Biochemist: What surface does this minibinder cover on its target, a DUF6415 family natural product biosynthesis protein from Streptomyces?

The target sequence is: MRSVLERIKNWEPLDVEEVFDDLDTAIGDQTPPAAVTDTLVDRLRNHLKQLSDIAVADEQYPPTAEMLRLVVRGVPLREECVPADYQQAVGLARRLAFVTSYLVDELIEAHYIKEAE

The starting binder, 72 residues long, is: SRPYLSKEELISMLISEDAEERREVLERMLDAFIANGIPIDVPAGASVDELENIVESVMDEYGGNYNRFFYQ

Predicted structure:
Amino acid sequence: MRSVLERIKNWEPLDVEEVFDDLDTAIGDQTPPAAVTDTLVDRLRNHLKQLSDIAVADEQYPPTAEMLRLVVRGVPLREECVPADYQQAVGLARRLAFVTSYLVDELIEAHYIKEAE
Amino acid sequence: SRPYLSKEELISMLISEDAEERREVLERMLDAFIANGIPIDVPAGASVDELENIVESVMDEYGGNYNRFFYQ
């Protein structure tokens, strides 16, 4: 029998503040520096995957139509290779960030994830 | 209107040597499940072990995705 403790220890909570910080880096007023762009793409892929998993996790609360469209749109985007060209890599980071931003907003509005109180 | 628990708080209470604290956290987890629409019937006088089994059974259904119920 597995313990409740082990399940909590293995759970990776969503860090909503980190998601919004990375969104600002990708689609804020300033282009992300070349030194961090590949890492930013990887972080955004992980955020989008985690949000997508949350959206579809519970059969009693299926994703809304908009959530499902965003989850589906996100799949090929998360699998796209990071281009060697800096401007194209920034473009990928920004496309990931827009889908991530829309999905996290939908999840918060529908109460699928909790904001800090 | 709803209790919330962080991962660190959950761990701290679940590892407590005080059985009353372990019972409290399990009851708060059950309350969070019920508040989020999971129908759970907790027997009156349930032991801490029985509470843990019920909580574990619910958690099995969610595949490790507990973001609806708890905070980071």

Structural biologist: It covers a helix near the target's N-terminus, bearing Val4, Leu5, Arg7 and Ile8, and the following loop from Trp11 to Asp15. It also reaches the stretch from Ile54 to Tyr61 and the C-terminal tail. All structures and outcomes here are computed, and none is confirmed by experiment.

Biochemist: The first round is F70W. Is that variant predicted to bind the target worse?

Structural biologist: No, about equally. Phe70, in the binder's C-terminal loop, rests against target Ile8 and Trp11, and tryptophan meets the same pair. The larger ring seems to fit without adding anything, so the starting design remains the current lead.

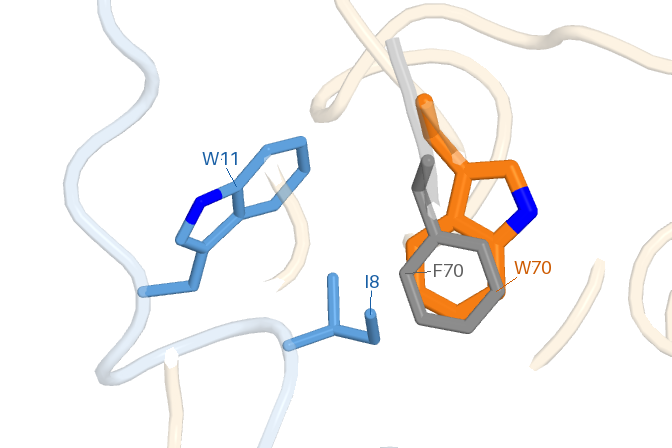
F70W beside target Ile8 and Trp11, with the old side chain gray, the new one orange and target residues blue. In every panel, a dashed line is a polar contact in that particular model; some don't hold up in repeat predictions, and the text doesn't count them.

Biochemist: What verdict would you give N65F?

Structural biologist: Neutral; predicted binding is flat. The binder's loop residue Asn65 lies against target Ile54 and Ala57, whereas phenylalanine meets Tyr61 and Tyr112. Its neighbours shift too, with binder Arg68 trading target Tyr61 for His111. The gains and losses may cancel, and Asn65 stays.

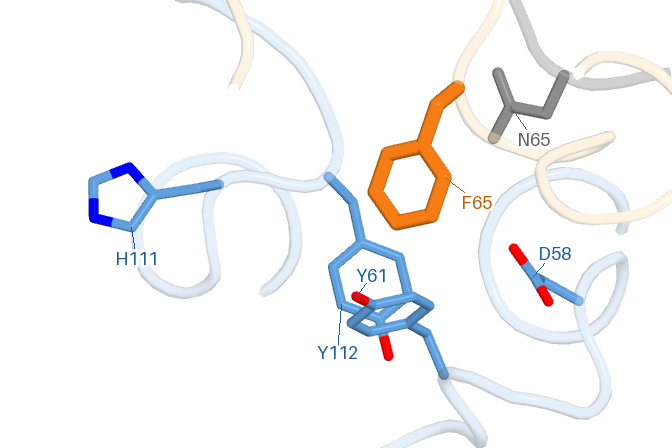
N65F, with the old binder laid onto the new pose, near target Asp58, Tyr61, His111 and Tyr112.

Biochemist: True or false: relative to the current lead, E52Y would favor binding.

Structural biologist: True, and the predicted gain is large. Glu52, on the binder's third helix, touches target Val4. Tyrosine keeps that contact and hydrogen-bonds to the valine's backbone. Elsewhere, binder Asn65 and Arg68 gain hydrogen bonds to the backbone of target Tyr112 and His111, while binder Glu56 loses its salt bridge with target Arg7. The benefit may come from removing a charge beside a hydrophobic residue more than from the ring itself. E52Y is carried forward.

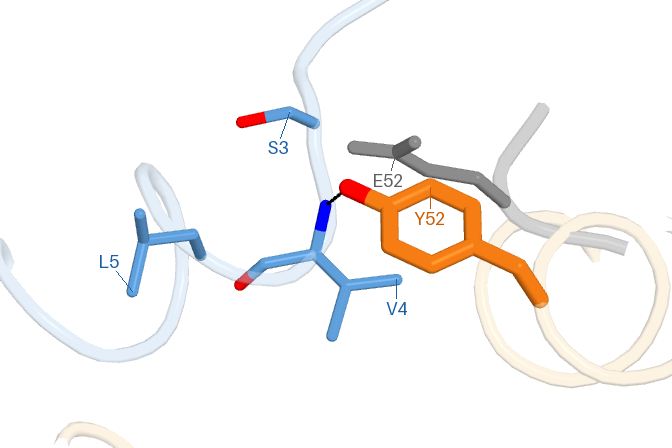
E52Y beside target Ser3, Val4 and Leu5.

Biochemist: Does M59R leave binding intact?

Structural biologist: No, it is predicted to impair binding severely. Met59, on the binder's third helix, nestles among target Val4, Arg7 and Ile8. Arginine gives up Val4 and Ile8 and puts a positive charge near Arg7, which also loses its salt bridge with binder Asp60. Lost hydrophobic packing and charge repulsion probably both contribute. Met59 stays.

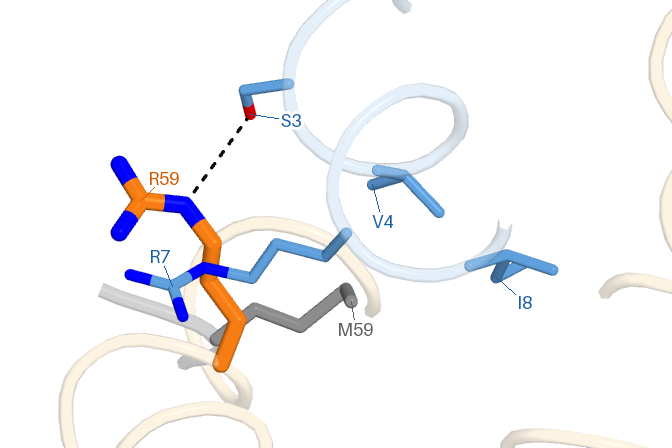
M59R among target Ser3, Val4, Arg7 and Ile8.

Biochemist: Is the Y62V variant going to bind worse?

Structural biologist: Yes, worse in the prediction. Tyr62, at the end of the binder's third helix, leans on target Gln60 and Tyr61 in the current lead. Valine only grazes target Asp58, and binder Arg68 loses its hydrogen bond to target His111. Valine is probably too short to stand in for the ring, so it is dropped.

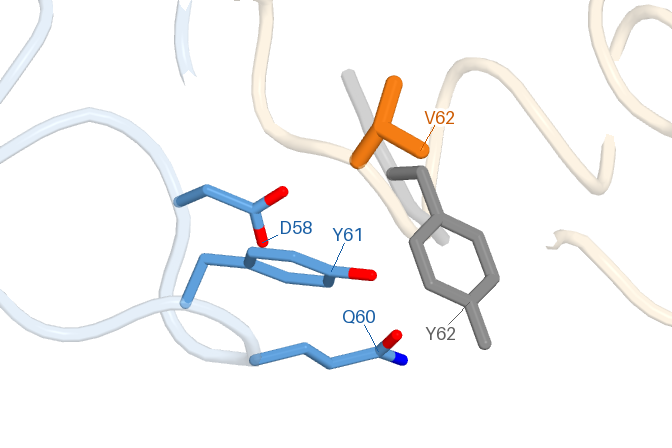
Y62V near target Asp58, Gln60 and Tyr61.

Biochemist: What is your verdict on G64N?

Structural biologist: Unfavorable; predicted binding goes down. The binder's loop residue Gly64 just brushes target Ala57 and Asp58, and asparagine brushes only Ala57. Those contacts explain little. Glycine may allow a backbone turn that other residues find awkward, and it is retained.

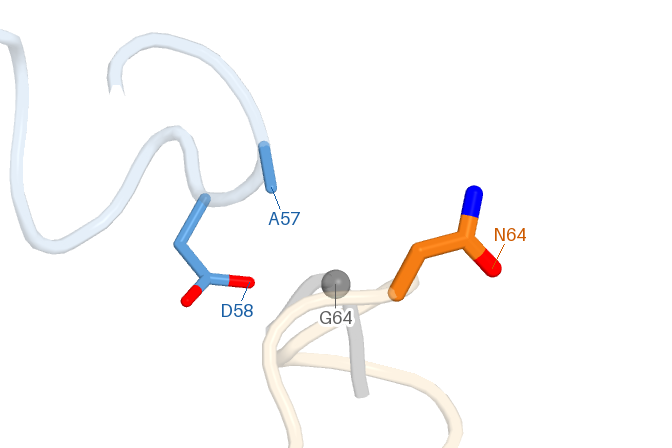
G64N beside target Ala57 and Asp58.

Biochemist: True or false: G63H would favor binding.

Structural biologist: False; it is expected to disfavor binding. Gly63, in the same binder loop, lightly touches target Asp58, and histidine adds only a faint contact with target Arg7. The backbones of binder Gly64 and Asn65 even gain hydrogen bonds to Asp58, so the contacts don't account for the loss. Loop strain is one possibility. Gly63 stays.

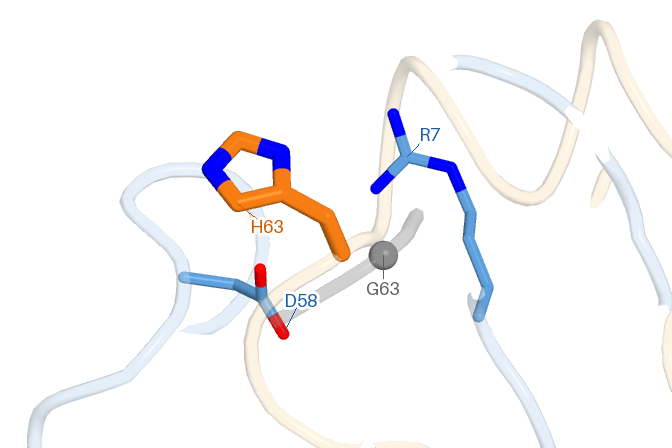
G63H with target Arg7 and Asp58.

Biochemist: Does Y66M leave binding intact?

Structural biologist: Yes, modelled binding is essentially untouched. The binder's loop residue Tyr66 lies against target Arg7 and Trp11, and methionine keeps only Trp11. Binder Met59 and Phe70 lose touch with target Ile8, though the Met59 backbone gains a hydrogen bond to Arg7. The ring appears dispensable, but with no gain the current lead is unchanged.

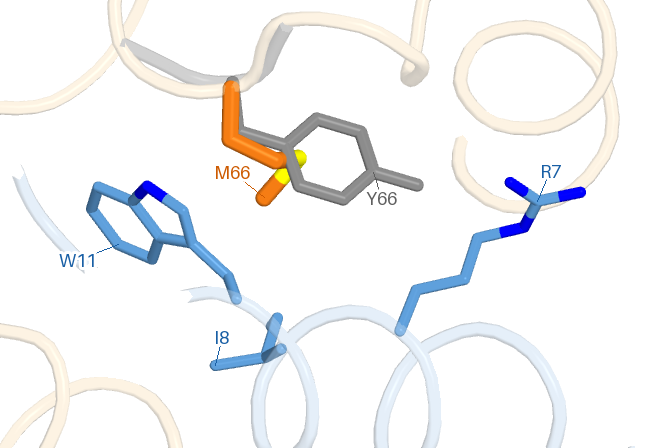
Y66M beside target Arg7, Ile8 and Trp11.

Biochemist: Is the N67L variant expected to bind worse?

Structural biologist: Yes, far worse. Asn67 in the binder's loop sits against target Trp11 and hydrogen-bonds both to it and to the backbone of target Leu14. The leucine variant cannot be placed reliably on the target, so its contacts are unknown. Leucine is similar in size but its side chain cannot hydrogen-bond, which suggests that this site needs a polar group. Asn67 stays.

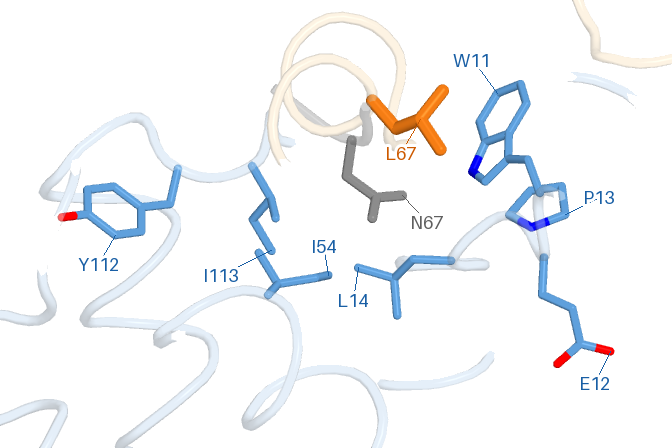
N67L with target residues including Trp11, Leu14, Ile54 and Ile113.

Biochemist: How would you judge F69Y?

Structural biologist: Favorably; predicted binding goes up. The binder's loop residue Phe69 makes only glancing contact with target Lys114, and tyrosine skims both Lys114 and Tyr61. A hydroxyl may suit this partly polar edge, though such light contacts offer no firm explanation. F69Y joins E52Y in the current lead.

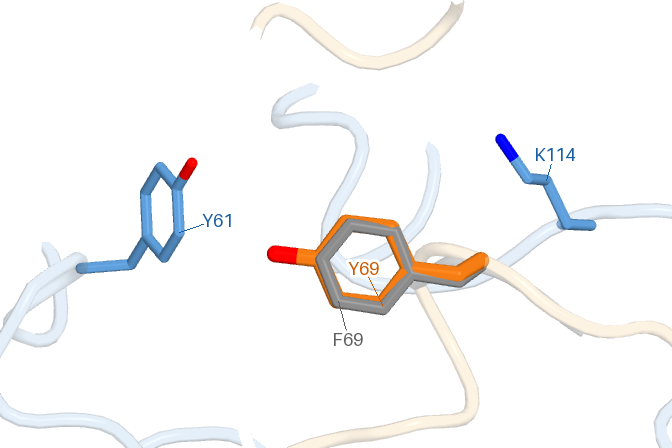
F69Y near target Tyr61 and Lys114.

Biochemist: True or false: N36E would improve on the current lead.

Structural biologist: False; computed binding is about the same. Asn36, on the binder's second helix, hydrogen-bonds to target Lys114, and glutamate makes that a salt bridge. The added attraction may be offset by the cost of drawing charged groups away from water. The substitution is not kept.

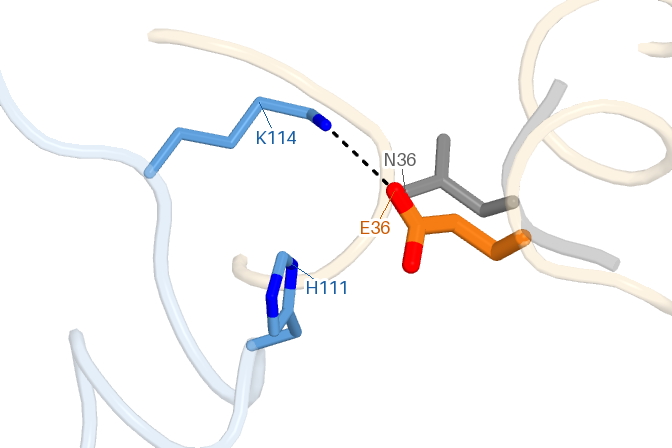
N36E with target His111 and Lys114.

Biochemist: Does N67D leave binding intact?

Structural biologist: No, it impairs predicted binding. In the binder's loop, aspartate keeps asparagine's hydrogen bonds to target Trp11 and the Leu14 backbone, and adds packing against Leu14, so the contacts don't explain the drop. My inference is that a negative charge is costly among these hydrophobic residues, where a neutral amide is comfortable. Asn67 is retained.

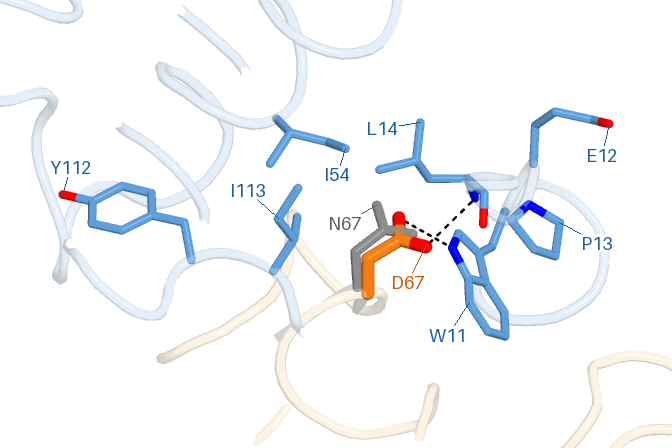
N67D with target residues including Trp11, Glu12, Pro13 and Leu14.

Biochemist: Is the L10M variant going to bind worse?

Structural biologist: No, it is predicted to bind better. Leu10, on the binder's first helix, contacts target Ile8, and so does methionine. Meanwhile binder Asn67 gains contact with target Ile113 and loses its hydrogen bond to Trp11. A flexible, unbranched side chain may settle more easily against Ile8, but the contacts leave the cause open. L10M is carried forward.

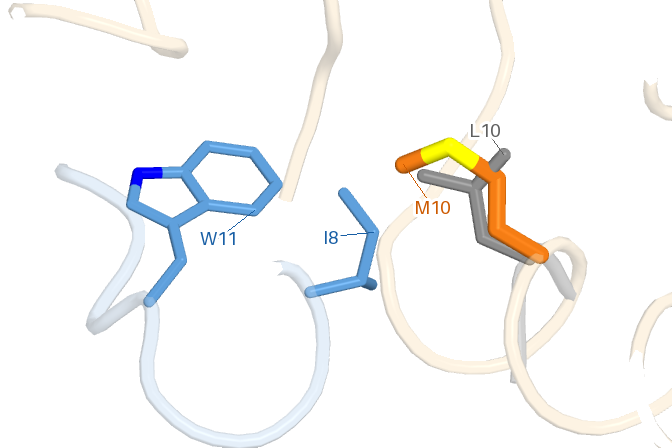
L10M beside target Ile8 and Trp11.

Biochemist: What verdict does Y52A get?

Structural biologist: Neutral; expected binding is flat. Alanine loses the tyrosine's packing and hydrogen bond at target Val4 and touches target Met1 instead. Binder Arg22 and Leu26 also reach Met1, and binder Glu56 hydrogen-bonds to target Ser3. These contacts may compensate, or the earlier gain at this third-helix position may owe most to removing glutamate. The current lead keeps Tyr52.

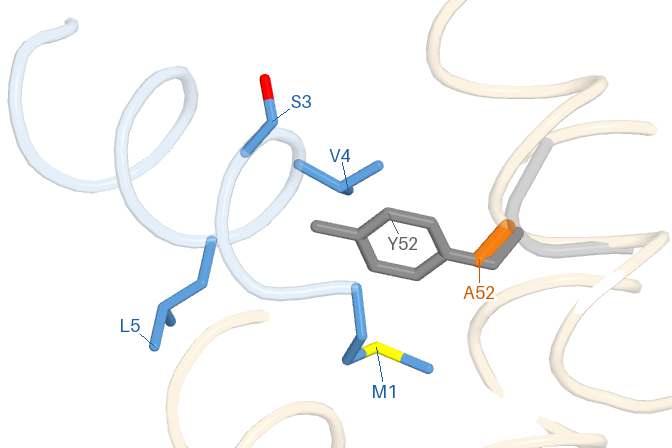
Y52A near target Met1, Ser3, Val4 and Leu5.

Biochemist: True or false: Q72R would favor binding.

Structural biologist: False; predicted binding is essentially unaffected. Gln72, the binder's C-terminal residue, touches target Asp15. Arginine forms a salt bridge with it and reaches target Pro13, while binder Met29 loses contact with target Val4. An ion pair at a chain end may be too exposed to add much. Gln72 stays.

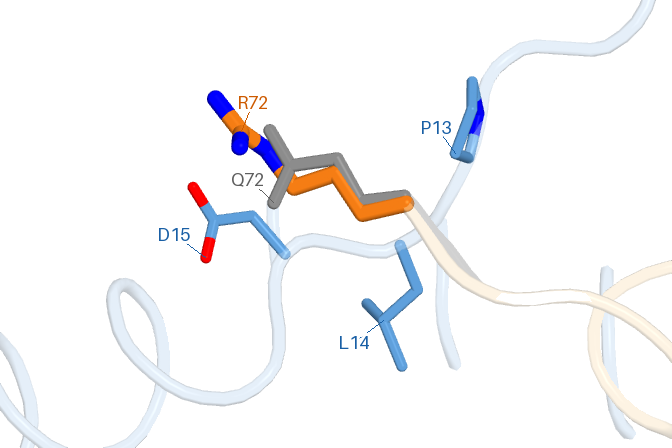
Q72R beside target Pro13, Leu14 and Asp15.

Biochemist: Does binding hold up with D60L?

Structural biologist: No, it is predicted to weaken. Asp60, on the binder's third helix, forms a salt bridge with target Arg7, whereas leucine merely lies against it. Binder Tyr52 and Glu56 gain hydrogen bonds near the target's N-terminus, and binder Gln72 leaves target Asp15. The lost charge pairing is the likeliest cause, and Asp60 is kept.

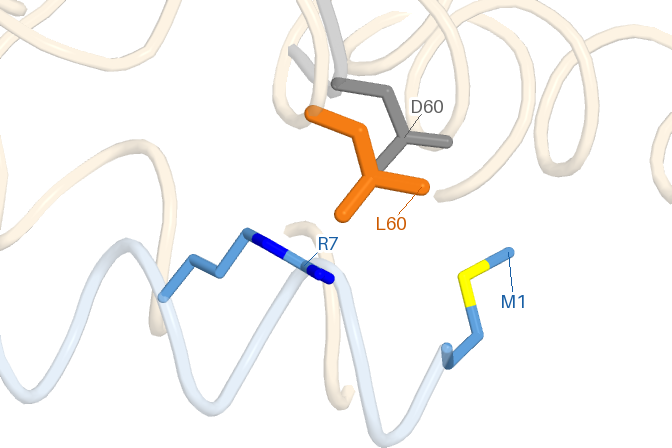
D60L with target Met1 and Arg7.

Biochemist: Is the G64H variant predicted to bind worse?

Structural biologist: Yes, worse. Histidine presses against target Asp58, where binder Gly64 only skims Ala57 and Asp58, yet the closer contact brings no benefit. Since asparagine also loses here, the loop probably depends on glycine's small size or backbone freedom. Gly64 stays.

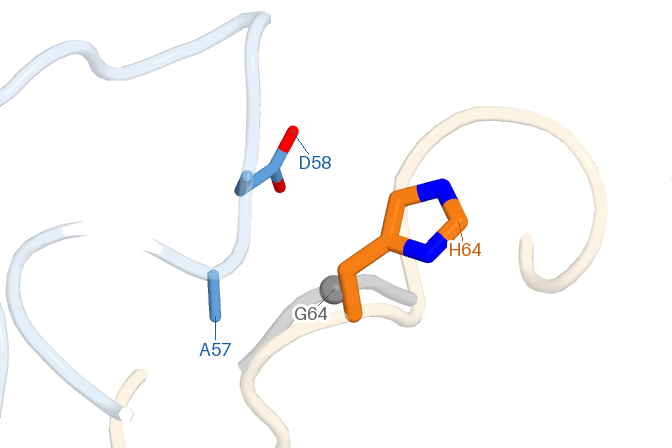
G64H beside target Ala57 and Asp58.

Biochemist: This round repeats N67D, now with Met10 in the binder. What is the verdict?

Structural biologist: Unfavorable; modelled binding goes down again. In the current lead, Asn67 contacts target Trp11 and Ile113 and hydrogen-bonds to the Leu14 backbone. Aspartate keeps that bond, adds one to Trp11, and trades Ile113 for packing against target Leu14 and Ile54. Binder Gln72 also loses target Asp15. A loss in both backgrounds supports the idea that the charge itself is unwelcome, and the substitution is dropped.

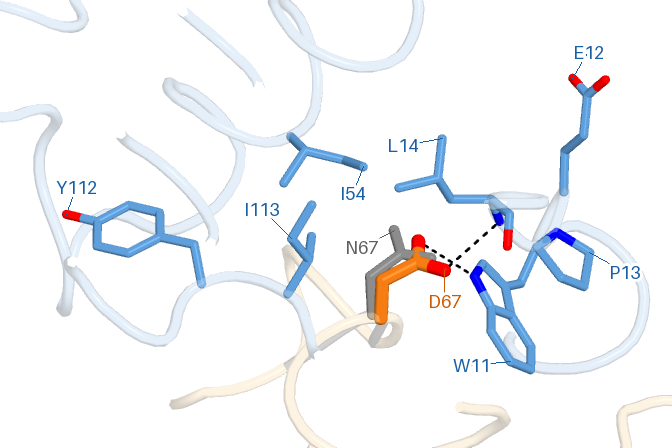
N67D with target residues including Trp11, Leu14, Ile54 and Ile113.

Biochemist: Which design ranks highest overall?

Structural biologist: The one carrying L10M, E52Y and F69Y. It is predicted to bind far better than the start, and its interface is modelled with confidence.

Its sequence is: SRPYLSKEEMISMLISEDAEERREVLERMLDAFIANGIPIDVPAGASVDELYNIVESVMDEYGGNYNRYFYQ

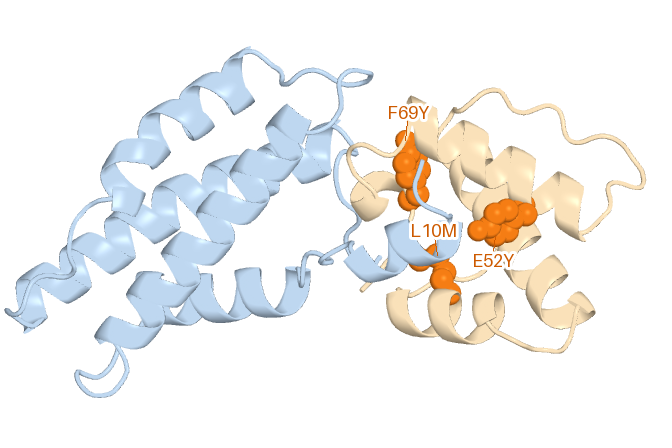
The whole final complex, with the target pale blue, the binder pale orange and the side chains changed by L10M, E52Y and F69Y as orange spheres.

Biochemist: So what does this target want from a binder?

Structural biologist: The predictions favor hydrophobic cover for target Val4, Leu5 and Ile8. Binder Met59 appears central, and methionine outranks leucine at position 10. Binder Ile11, Leu14, Ile15, Met29 and Val55 complete that surface, and binder Lys7 hydrogen-bonds to the target backbone, though no round tests these. At binder position 52, tyrosine is far preferable to glutamate, and alanine does about as well as tyrosine. Target Arg7 is best met by an acidic partner, binder Asp60, with no positive charge at position 59.

Further along the binder, they favor tyrosine's reach at 62, glycines at 63 and 64, and tyrosine at 69. Position 67 calls for neutral, polar asparagine bonded to the backbone of target Leu14, and both leucine and aspartate are best avoided there. Binder positions 65, 66 and 70 tolerate the hydrophobic replacements tried, while extra salt bridges from positions 36 and 72 bring no predicted gain.